# Nanobody mutations against a Microbulbifer HTH cro/C1-type protein

The nanobody covered a surface of short helical segments and adjoining loops, where small nonpolar side chains lay among charged and polar ones. The target was an HTH cro/C1-type domain-containing protein from Microbulbifer, possibly represented by just one domain. All structures and binding outcomes described here were computed, and none was measured in an assay.

Target sequence: MTQKRNNSVLDEAVRVLGSSAELARAIVVSPAFVSQMRSGAKAIPPKLCKKIELATQRVVTRARLRPDVFGPLDDQVSIEIQQAN

Starting nanobody (VHH): QVQLQESGGGLVQAGGSLRLSCAASGNTSSIRRSGWYRQAPGKERELVAGINRNGYTNYADSVKGRFTISRDNAKNTVYLQMNSLKPEDTAVYYCAVVTYVGRDYEGVEEYWGQGTQVTVSS

Backbone model:
């Protein structure tokens, strides 16, 4: 069974942050949920895509994580936002 | 809770080099990733280089092979060595960090420096 949700983009986020545990902590989810998202068992919620994008300093963007939800313009808009603390 | 001070910008001839520095103060133990962005007039701000706590680095394609990010943890300082500079590298360069949030160190926030101008003349 082939699933689009086996997620090389999310694997890149894990590498950028250093581990699955670091990713889980950054986006405030359990390590089990990260594992489920990496395997394709769970979709990445759109609101977590924005957190992953921030955590990786946009190395991994929301449009790459969920191209069905976000387009390239969404990546550009996130960069233009003034510092919100 | 984190303050960032950039330095090292200026005017340089094409082909030259500059080293930018970003000194962090405040709750520096909360920093999980540091990076440099740039914004040229009329363009969007873009990540140039980033480095995480374990030393993993990423670069924009336009600067690979020419720019190097590094870190001195004892000084809480991140550097961007920029070699072989081109006029298209002209921009305001911003240091930014991603930190843990709260006492449980969950979630992330981003803090920015004020920026330093780099101008590369042809």

Numbering is sequential along each chain and follows no antibody scheme. On the target, the helical parts of the site spanned Arg15 to Leu17, Glu22 to Ala26 and Lys51 to Ala55, while Gly18, Val28 and Gln57 to Val59 lay in loops. Below, residues belong to the nanobody unless assigned to the target. Each design was made from and compared with the working design, the best so far, which initially was the starting nanobody.

## N52V and N54Q

In CDR2, Asn52 hydrogen-bonded to the backbone of target Val16, and Asn54 grazed target Gly18. With both mutated, predicted binding was much weaker, and no reliable pose emerged. Valine cannot form a side-chain hydrogen bond, a plausible cause, although N54Q may have contributed.

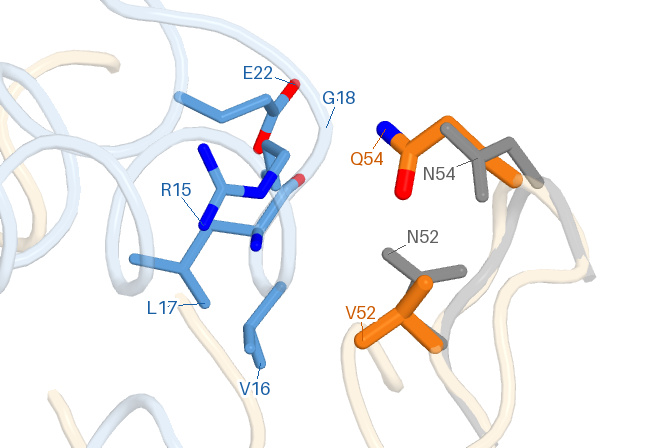
N52V and N54Q overlaid on the earlier pose near target Val16 and Gly18, with old side chains gray, new ones orange and target residues blue. In every panel, a dashed line is a polar contact in that particular model; only those that persist from model to model count as bonds in the text.

## R33Y, S34F and Y105D

Arg33 in CDR1 lay against target Val16, Thr56 and Gln57 and hydrogen-bonded to the last. Ser34 (CDR1) only brushed target Gln57, as Tyr105 (CDR3) did target Arg25. The combination was predicted to be severely damaging. The complex could not be modelled with confidence, but adjacent aromatic rings may have crowded the area around target Gln57.

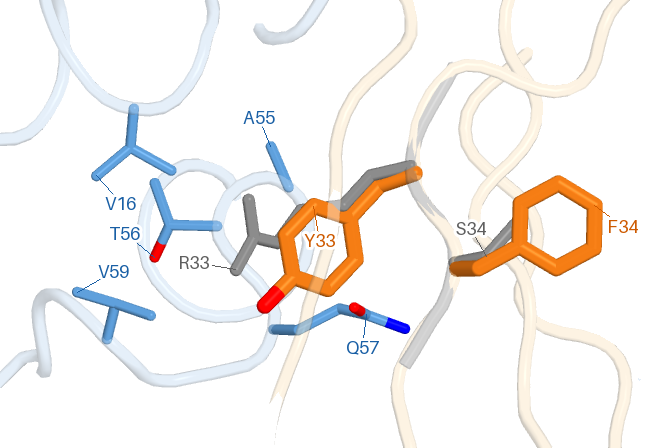
R33Y and S34F overlaid on the earlier pose beside target Val16, Thr56 and Gln57.

## G35A

Gly35 in CDR1 made a backbone hydrogen bond to target Gln57. Alanine was predicted to be tolerated, with essentially no change, and was not adopted. It kept the bond and packed against the glutamine. Elsewhere, Tyr100 gained packing and Glu110 a hydrogen bond, while Arg33, Leu47 and Tyr56 lost packing. There was apparently room for a methyl group, but no net benefit.

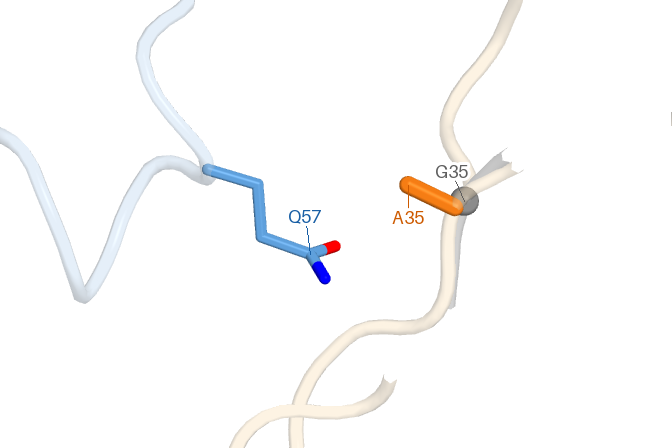
G35A next to target Gln57.

## R33P

This design replaced only Arg33, the neighbor of target Val16, Thr56 and Gln57. Predicted affinity decreased sharply, and the pose became uncertain. Proline removes a long polar side chain and constrains the backbone, either of which could have disrupted this part of CDR1.

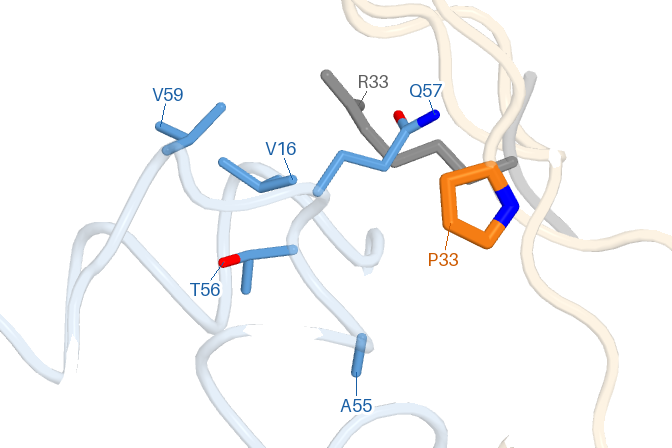
R33P with target Val16, Thr56 and Gln57.

## G107I

Gly107 in CDR3 was hydrogen-bonded to target Arg25, backbone to backbone. The isoleucine design was predicted to bind far worse and had no dependable pose. Such a bond requires the main chains to approach closely, which a bulky, branched side chain probably hindered.

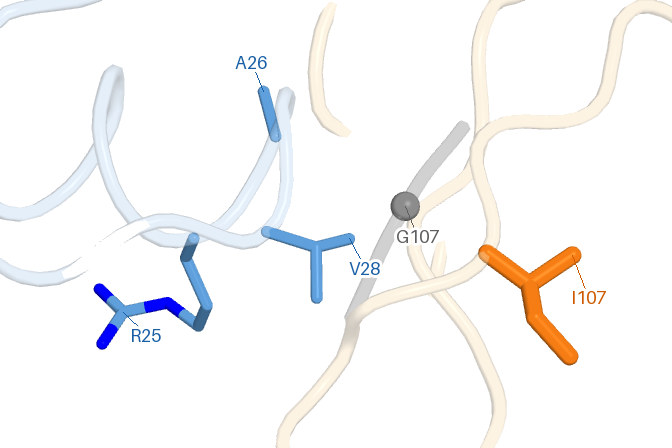
G107I overlaid on the earlier pose near target Arg25, Ala26 and Val28.

## Y100D, E109T and E110Y

Within CDR3, Tyr100 hydrogen-bonded to target Glu22 and rested on target Arg25. Glu109 had no steady contact, whereas Glu110 packed against target Leu54 and formed a salt bridge with target Arg58. Predicted binding fell steeply, leaving no trustworthy model. Placing an aspartate near target Glu22 and removing the salt bridge were both plausible liabilities.

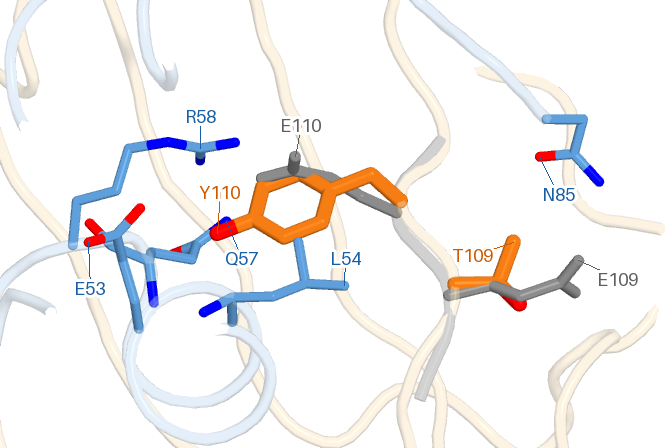
E110Y and E109T overlaid on the earlier pose near target Leu54, Gln57 and Arg58.

## G35L

Gly35, whose backbone bonded to target Gln57, was mutated to leucine. Predicted affinity decreased. The nanobody adopted a different pose, in which Leu35 merely skimmed target Asp68. The space that had admitted alanine was probably too small for leucine.

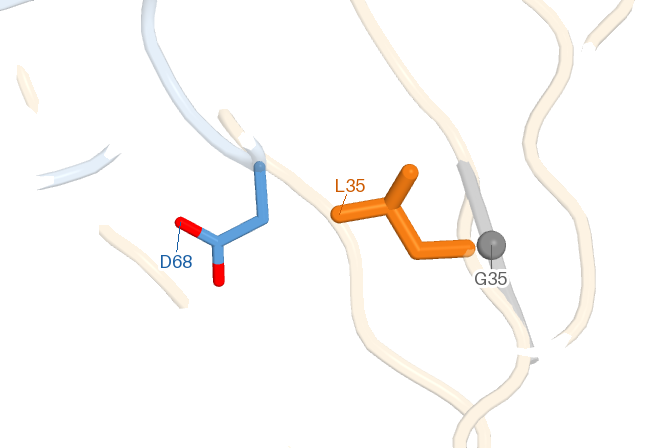
G35L near target Asp68, with the earlier nanobody overlaid on the new pose.

## G102S

Gly102 in CDR3 had no persistent contact with the target. Serine was predicted to be advantageous, and this became the working design. Ser102 made no steady contact either, and packing was lost between Arg33 and target Thr56 and between Val108 and target Ala26. The contacts did not explain the gain, though serine may have limited the loop's flexibility.

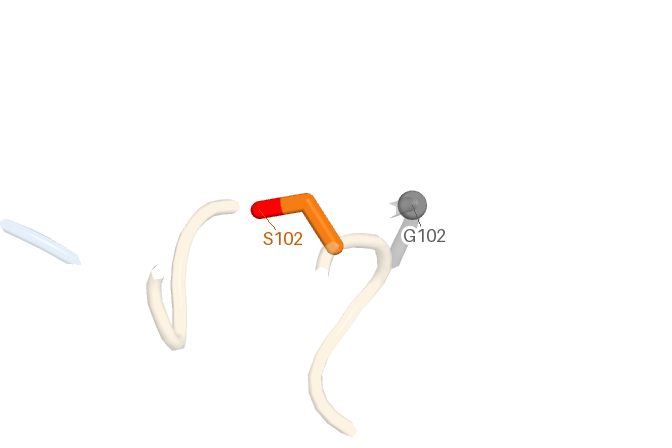
G102S, with no target residue close enough to be drawn.

## Y56Q and Y105G

Tyr56 in CDR2 packed against target Val16, and Tyr105 in CDR3 lightly touched target Arg25. Predicted binding was stronger with both replaced, and the pair was carried forward. Gln56 only brushed target Arg15 and Gly18, but the Gly105 backbone hydrogen-bonded to target Lys51, and Asn52 gained a bond to the backbone of target Leu17. Framework Tyr37 shifted its packing from target Arg58 to Gln57, while Arg32 and Asn58 lost packing. Removing the rings may have let the loops settle into better hydrogen-bonding positions, although neither mutation was tested alone.

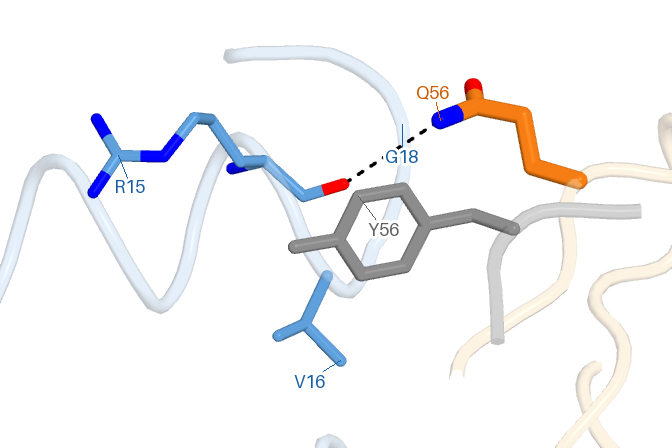
Y56Q near target Arg15, Val16 and Gly18.

## S34G, G50N and E106R

Ser34 (CDR1) and Gly50 (CDR2) lay at the fringe of target Gln57, and the backbone of Glu106 (CDR3) now bonded to target Lys51. This design was predicted to bind much worse. Asn50 packed against target Gln57 and Arg106 kept the backbone bond. However, Arg33 lost its hydrogen bond and framework Leu47 its packing with that glutamine, and Arg32 lost its salt bridge to target Glu22. Asn50 may have displaced better partners, and Arg106 added positive charge near a lysine.

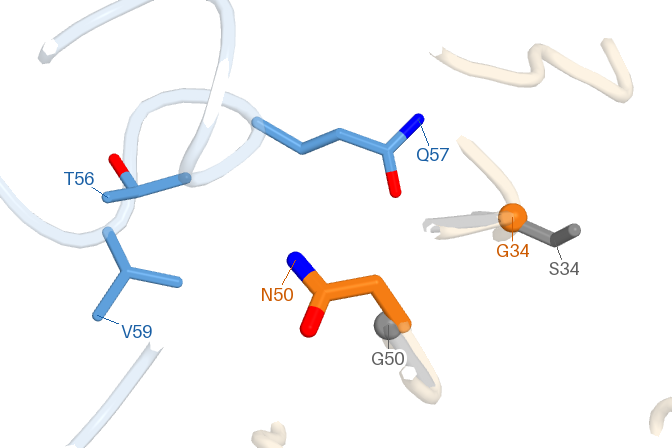
G50N and S34G around target Gln57, with the earlier nanobody overlaid on the new pose.

## Y100H

In the working design, Tyr100 hydrogen-bonded to target Glu22 and packed across target Glu22, Arg25 and Ala26. Histidine alone caused a large decrease in predicted affinity, with no convincing pose. Its smaller ring probably could not cover the helix and still reach the carboxylate.

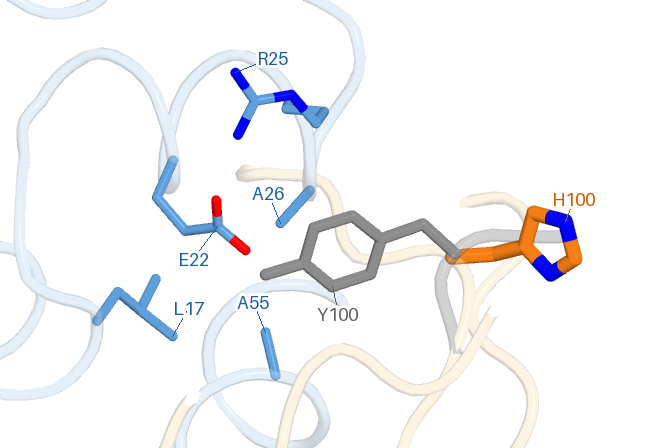
Y100H overlaid on the earlier pose against target Glu22, Arg25 and Ala26.

## N52I

Asn52 bonded to the backbone of target Val16 and Leu17 and also packed against the leucine. Isoleucine was predicted to be highly damaging, and the complex was poorly defined. As with valine earlier, a branched hydrocarbon probably left the target's backbone groups without a polar partner.

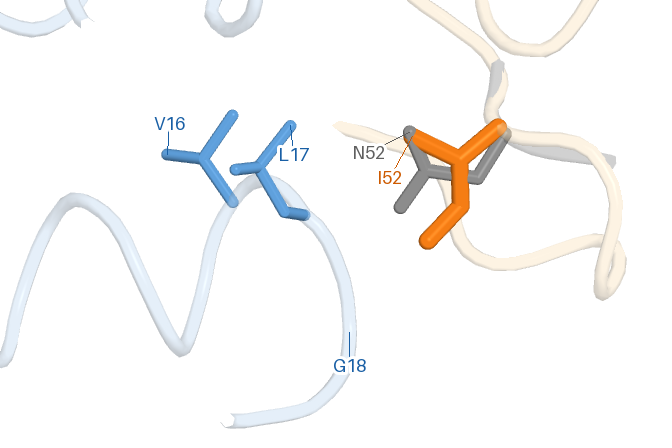
N52I overlaid on the earlier pose beside target Val16, Leu17 and Gly18.

## R33F, N52K and V108I

Arg33 packed and hydrogen-bonded at target Gln57, Asn52 held the backbone of target Val16 and Leu17, and Val108 in CDR3 sat against target Lys51, Leu54 and Ala55. Predicted binding was far weaker, and no pose was reliable. Phenylalanine lacks a polar group and lysine lacks asparagine's compact geometry, so the loss could have arisen without any effect of V108I.

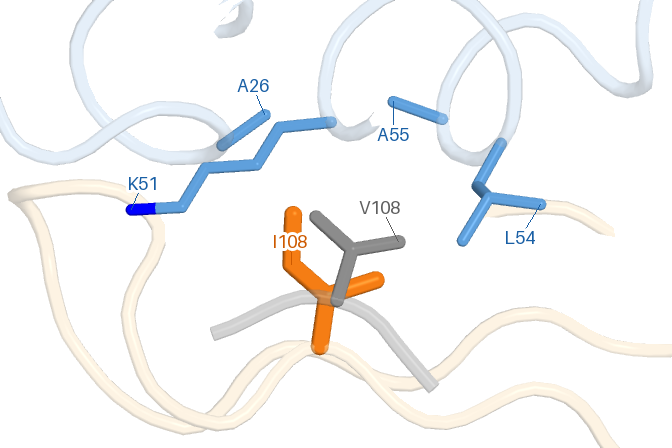
V108I overlaid on the earlier pose near target Lys51, Leu54 and Ala55.

## N54D, G105Y and E106P

Asn54 grazed target Gly18, while the backbones of Gly105 and Glu106 bonded to target Lys51. Together, the mutations greatly decreased predicted affinity. Asp54 remained peripheral, Tyr105 had no steady contact, and Pro106 packed against target Val28. The bonds to target Lys51 disappeared, as did that between Asn52 and target Leu17. A stiffer, bulkier CDR3 may have undone the arrangement reached with Y56Q and Y105G.

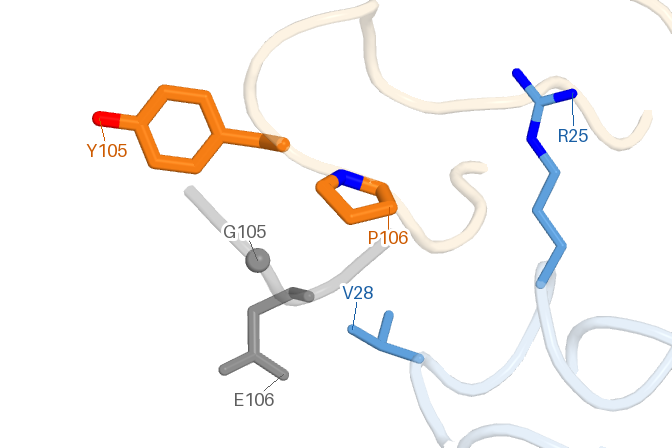
E106P and G105Y near target Arg25 and Val28, with the earlier nanobody overlaid on the new pose.

## S34V, V108K and E110G

Ser34 was marginal to target Gln57. Val108 and Glu110 both rested on target Leu54, and the glutamate also paired with target Arg58. The design was predicted to bind far worse and could not be placed with confidence. Likely causes included the lost salt bridge and a positive charge on a largely nonpolar patch beside target Lys51.

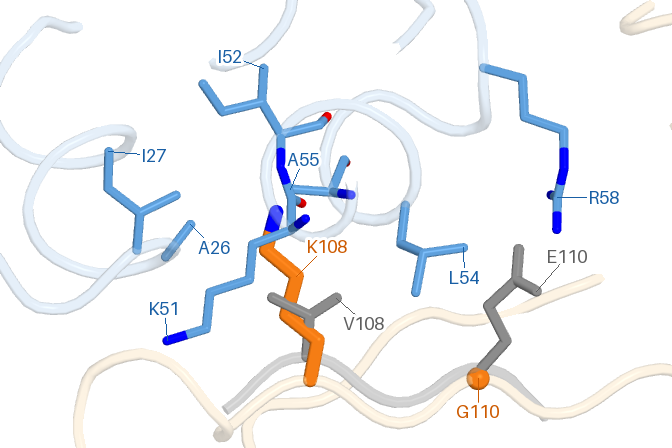
V108K and E110G overlaid on the earlier pose near target Lys51, Leu54, Ala55 and Arg58.

## T99V, Y100L and E110Q

Thr99 in CDR3 made no lasting contact, Tyr100 engaged target Glu22, Arg25 and Ala26, and Glu110 paired with target Arg58. These mutations were predicted to be very damaging and yielded no credible pose. Leucine lacks tyrosine's ring and hydroxyl, and glutamine cannot form a salt bridge, so either could have been responsible.

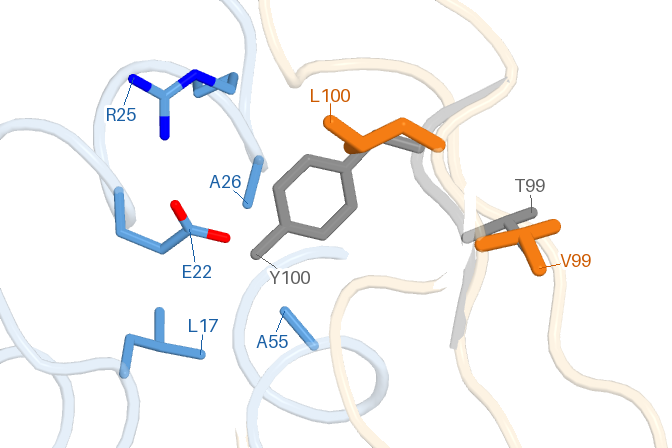
Y100L and T99V overlaid on the earlier pose near target Glu22, Arg25 and Ala26.

## R32H and Q56K

Arg32 in CDR1 formed a salt bridge with target Glu22, despite lying near the like-charged target Arg25. Gln56 brushed target Arg15 and Gly18. Predicted binding was weaker. His32 made a hydrogen bond to target Glu22, and Lys56 touched target Arg15, Val16 and Gly18 only lightly. Giving up the salt bridge, or bringing a lysine near target Arg15, may have outweighed any relief of repulsion.

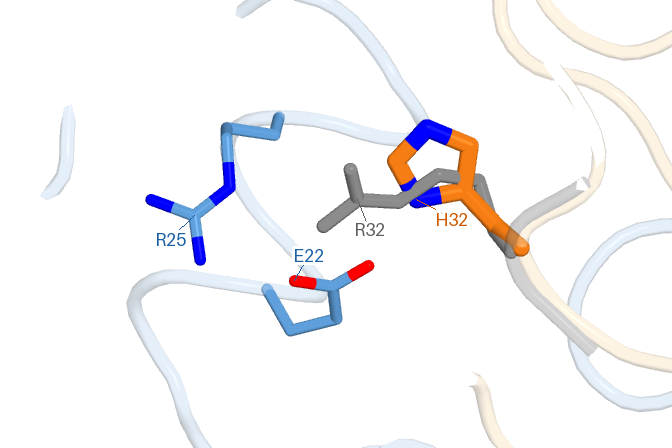
R32H beside target Glu22 and Arg25.

## R33Q, T99V and E106G

Arg33 packed against and hydrogen-bonded to target Gln57, Thr99 had no steady contact, and the Glu106 backbone bonded to target Lys51. Predicted affinity increased, and this became the working design. Gln33 packed between target Leu17 and Gln57 and hydrogen-bonded to target Glu22. Val99 had no steady contact, Gly106 only skimmed target Val28 and Lys51, and Ala96 lost its backbone bond to target Gln57. Glutamine's new contacts offered a plausible explanation, but its contribution was not isolated.

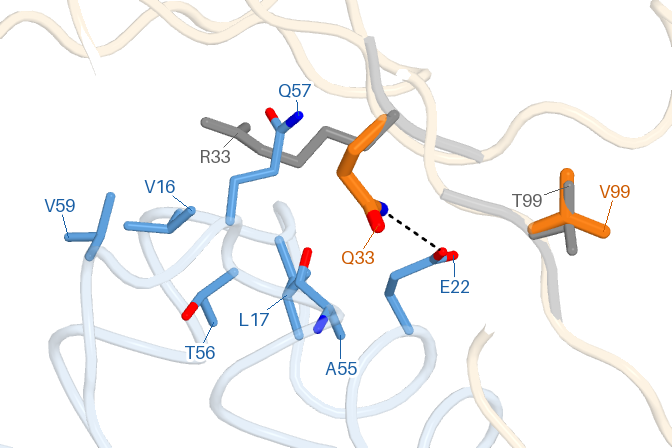
R33Q and T99V near target Leu17, Glu22 and Gln57.

## Q33N, Y100N and G105Y

Gln33 and Tyr100 each hydrogen-bonded to target Glu22 and packed against the surrounding surface, while Gly105 just reached target Lys51. This design was predicted to bind much worse, with no well-defined pose. The shorter asparagines probably fell short of the glutamate, and the tyrosine restored at position 105 may have added to the loss.

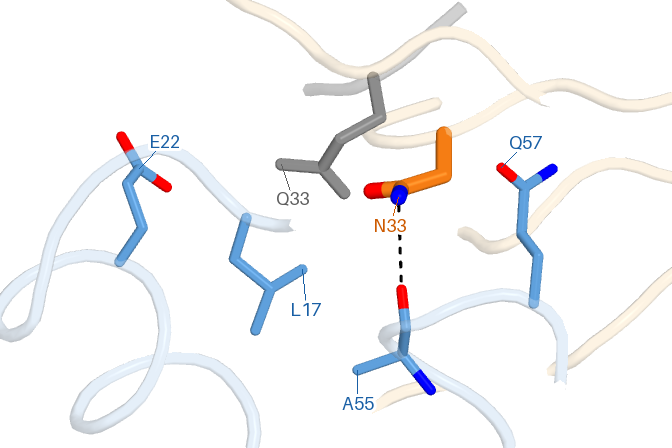
Q33N among target Leu17, Glu22, Ala55 and Gln57.

## Final design

The best design overall carried R33Q, Y56Q, T99V, G102S, Y105G and E106G. It was predicted to bind far better than the starting nanobody, and its interface was modelled with confidence.

Final sequence: QVQLQESGGGLVQAGGSLRLSCAASGNTSSIRQSGWYRQAPGKERELVAGINRNGQTNYADSVKGRFTISRDNAKNTVYLQMNSLKPEDTAVYYCAVVVYVSRDGGGVEEYWGQGTQVTVSS

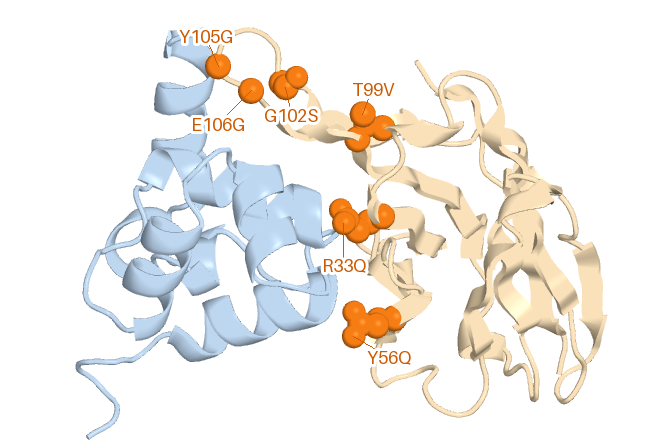
The final complex, with the target pale blue, the nanobody pale orange and side chains that differ from the start shown as orange spheres.

## What the predictions favored at this surface

The predictions favored surrounding target Glu22 with a positive charge from Arg32 and hydrogen bonds from Gln33 and Tyr100, whose ring also covered target Arg25 and Ala26. The backbone of target Val16 and Leu17 suited a compact amide, Asn52. Single mutations gave direct support to Tyr100 and Asn52, whereas the case for Arg32 and Gln33 rested on combinations.

Across the site, nonpolar Val108 fitted against target Lys51, Leu54 and Ala55. Target Arg58 took a salt bridge from Glu110 and a hydrogen bond from Tyr37, and target Gln57 was flanked by Gln33, Leu47 and Val98. The models also favored glycine or alanine at position 35, glycine at 107 and serine at 102. Glutamine at 56 and glycines at 105 and 106 were favored only as parts of combined changes.

The predictions argued against proline at position 33, branched hydrocarbons at 52, smaller replacements for Tyr100, and bulk at 35 or 107. With less certainty, because other mutations accompanied them, they also disfavored aromatic rings at 33, loss of charge at 32 or 110, and added positive charge near target Lys51.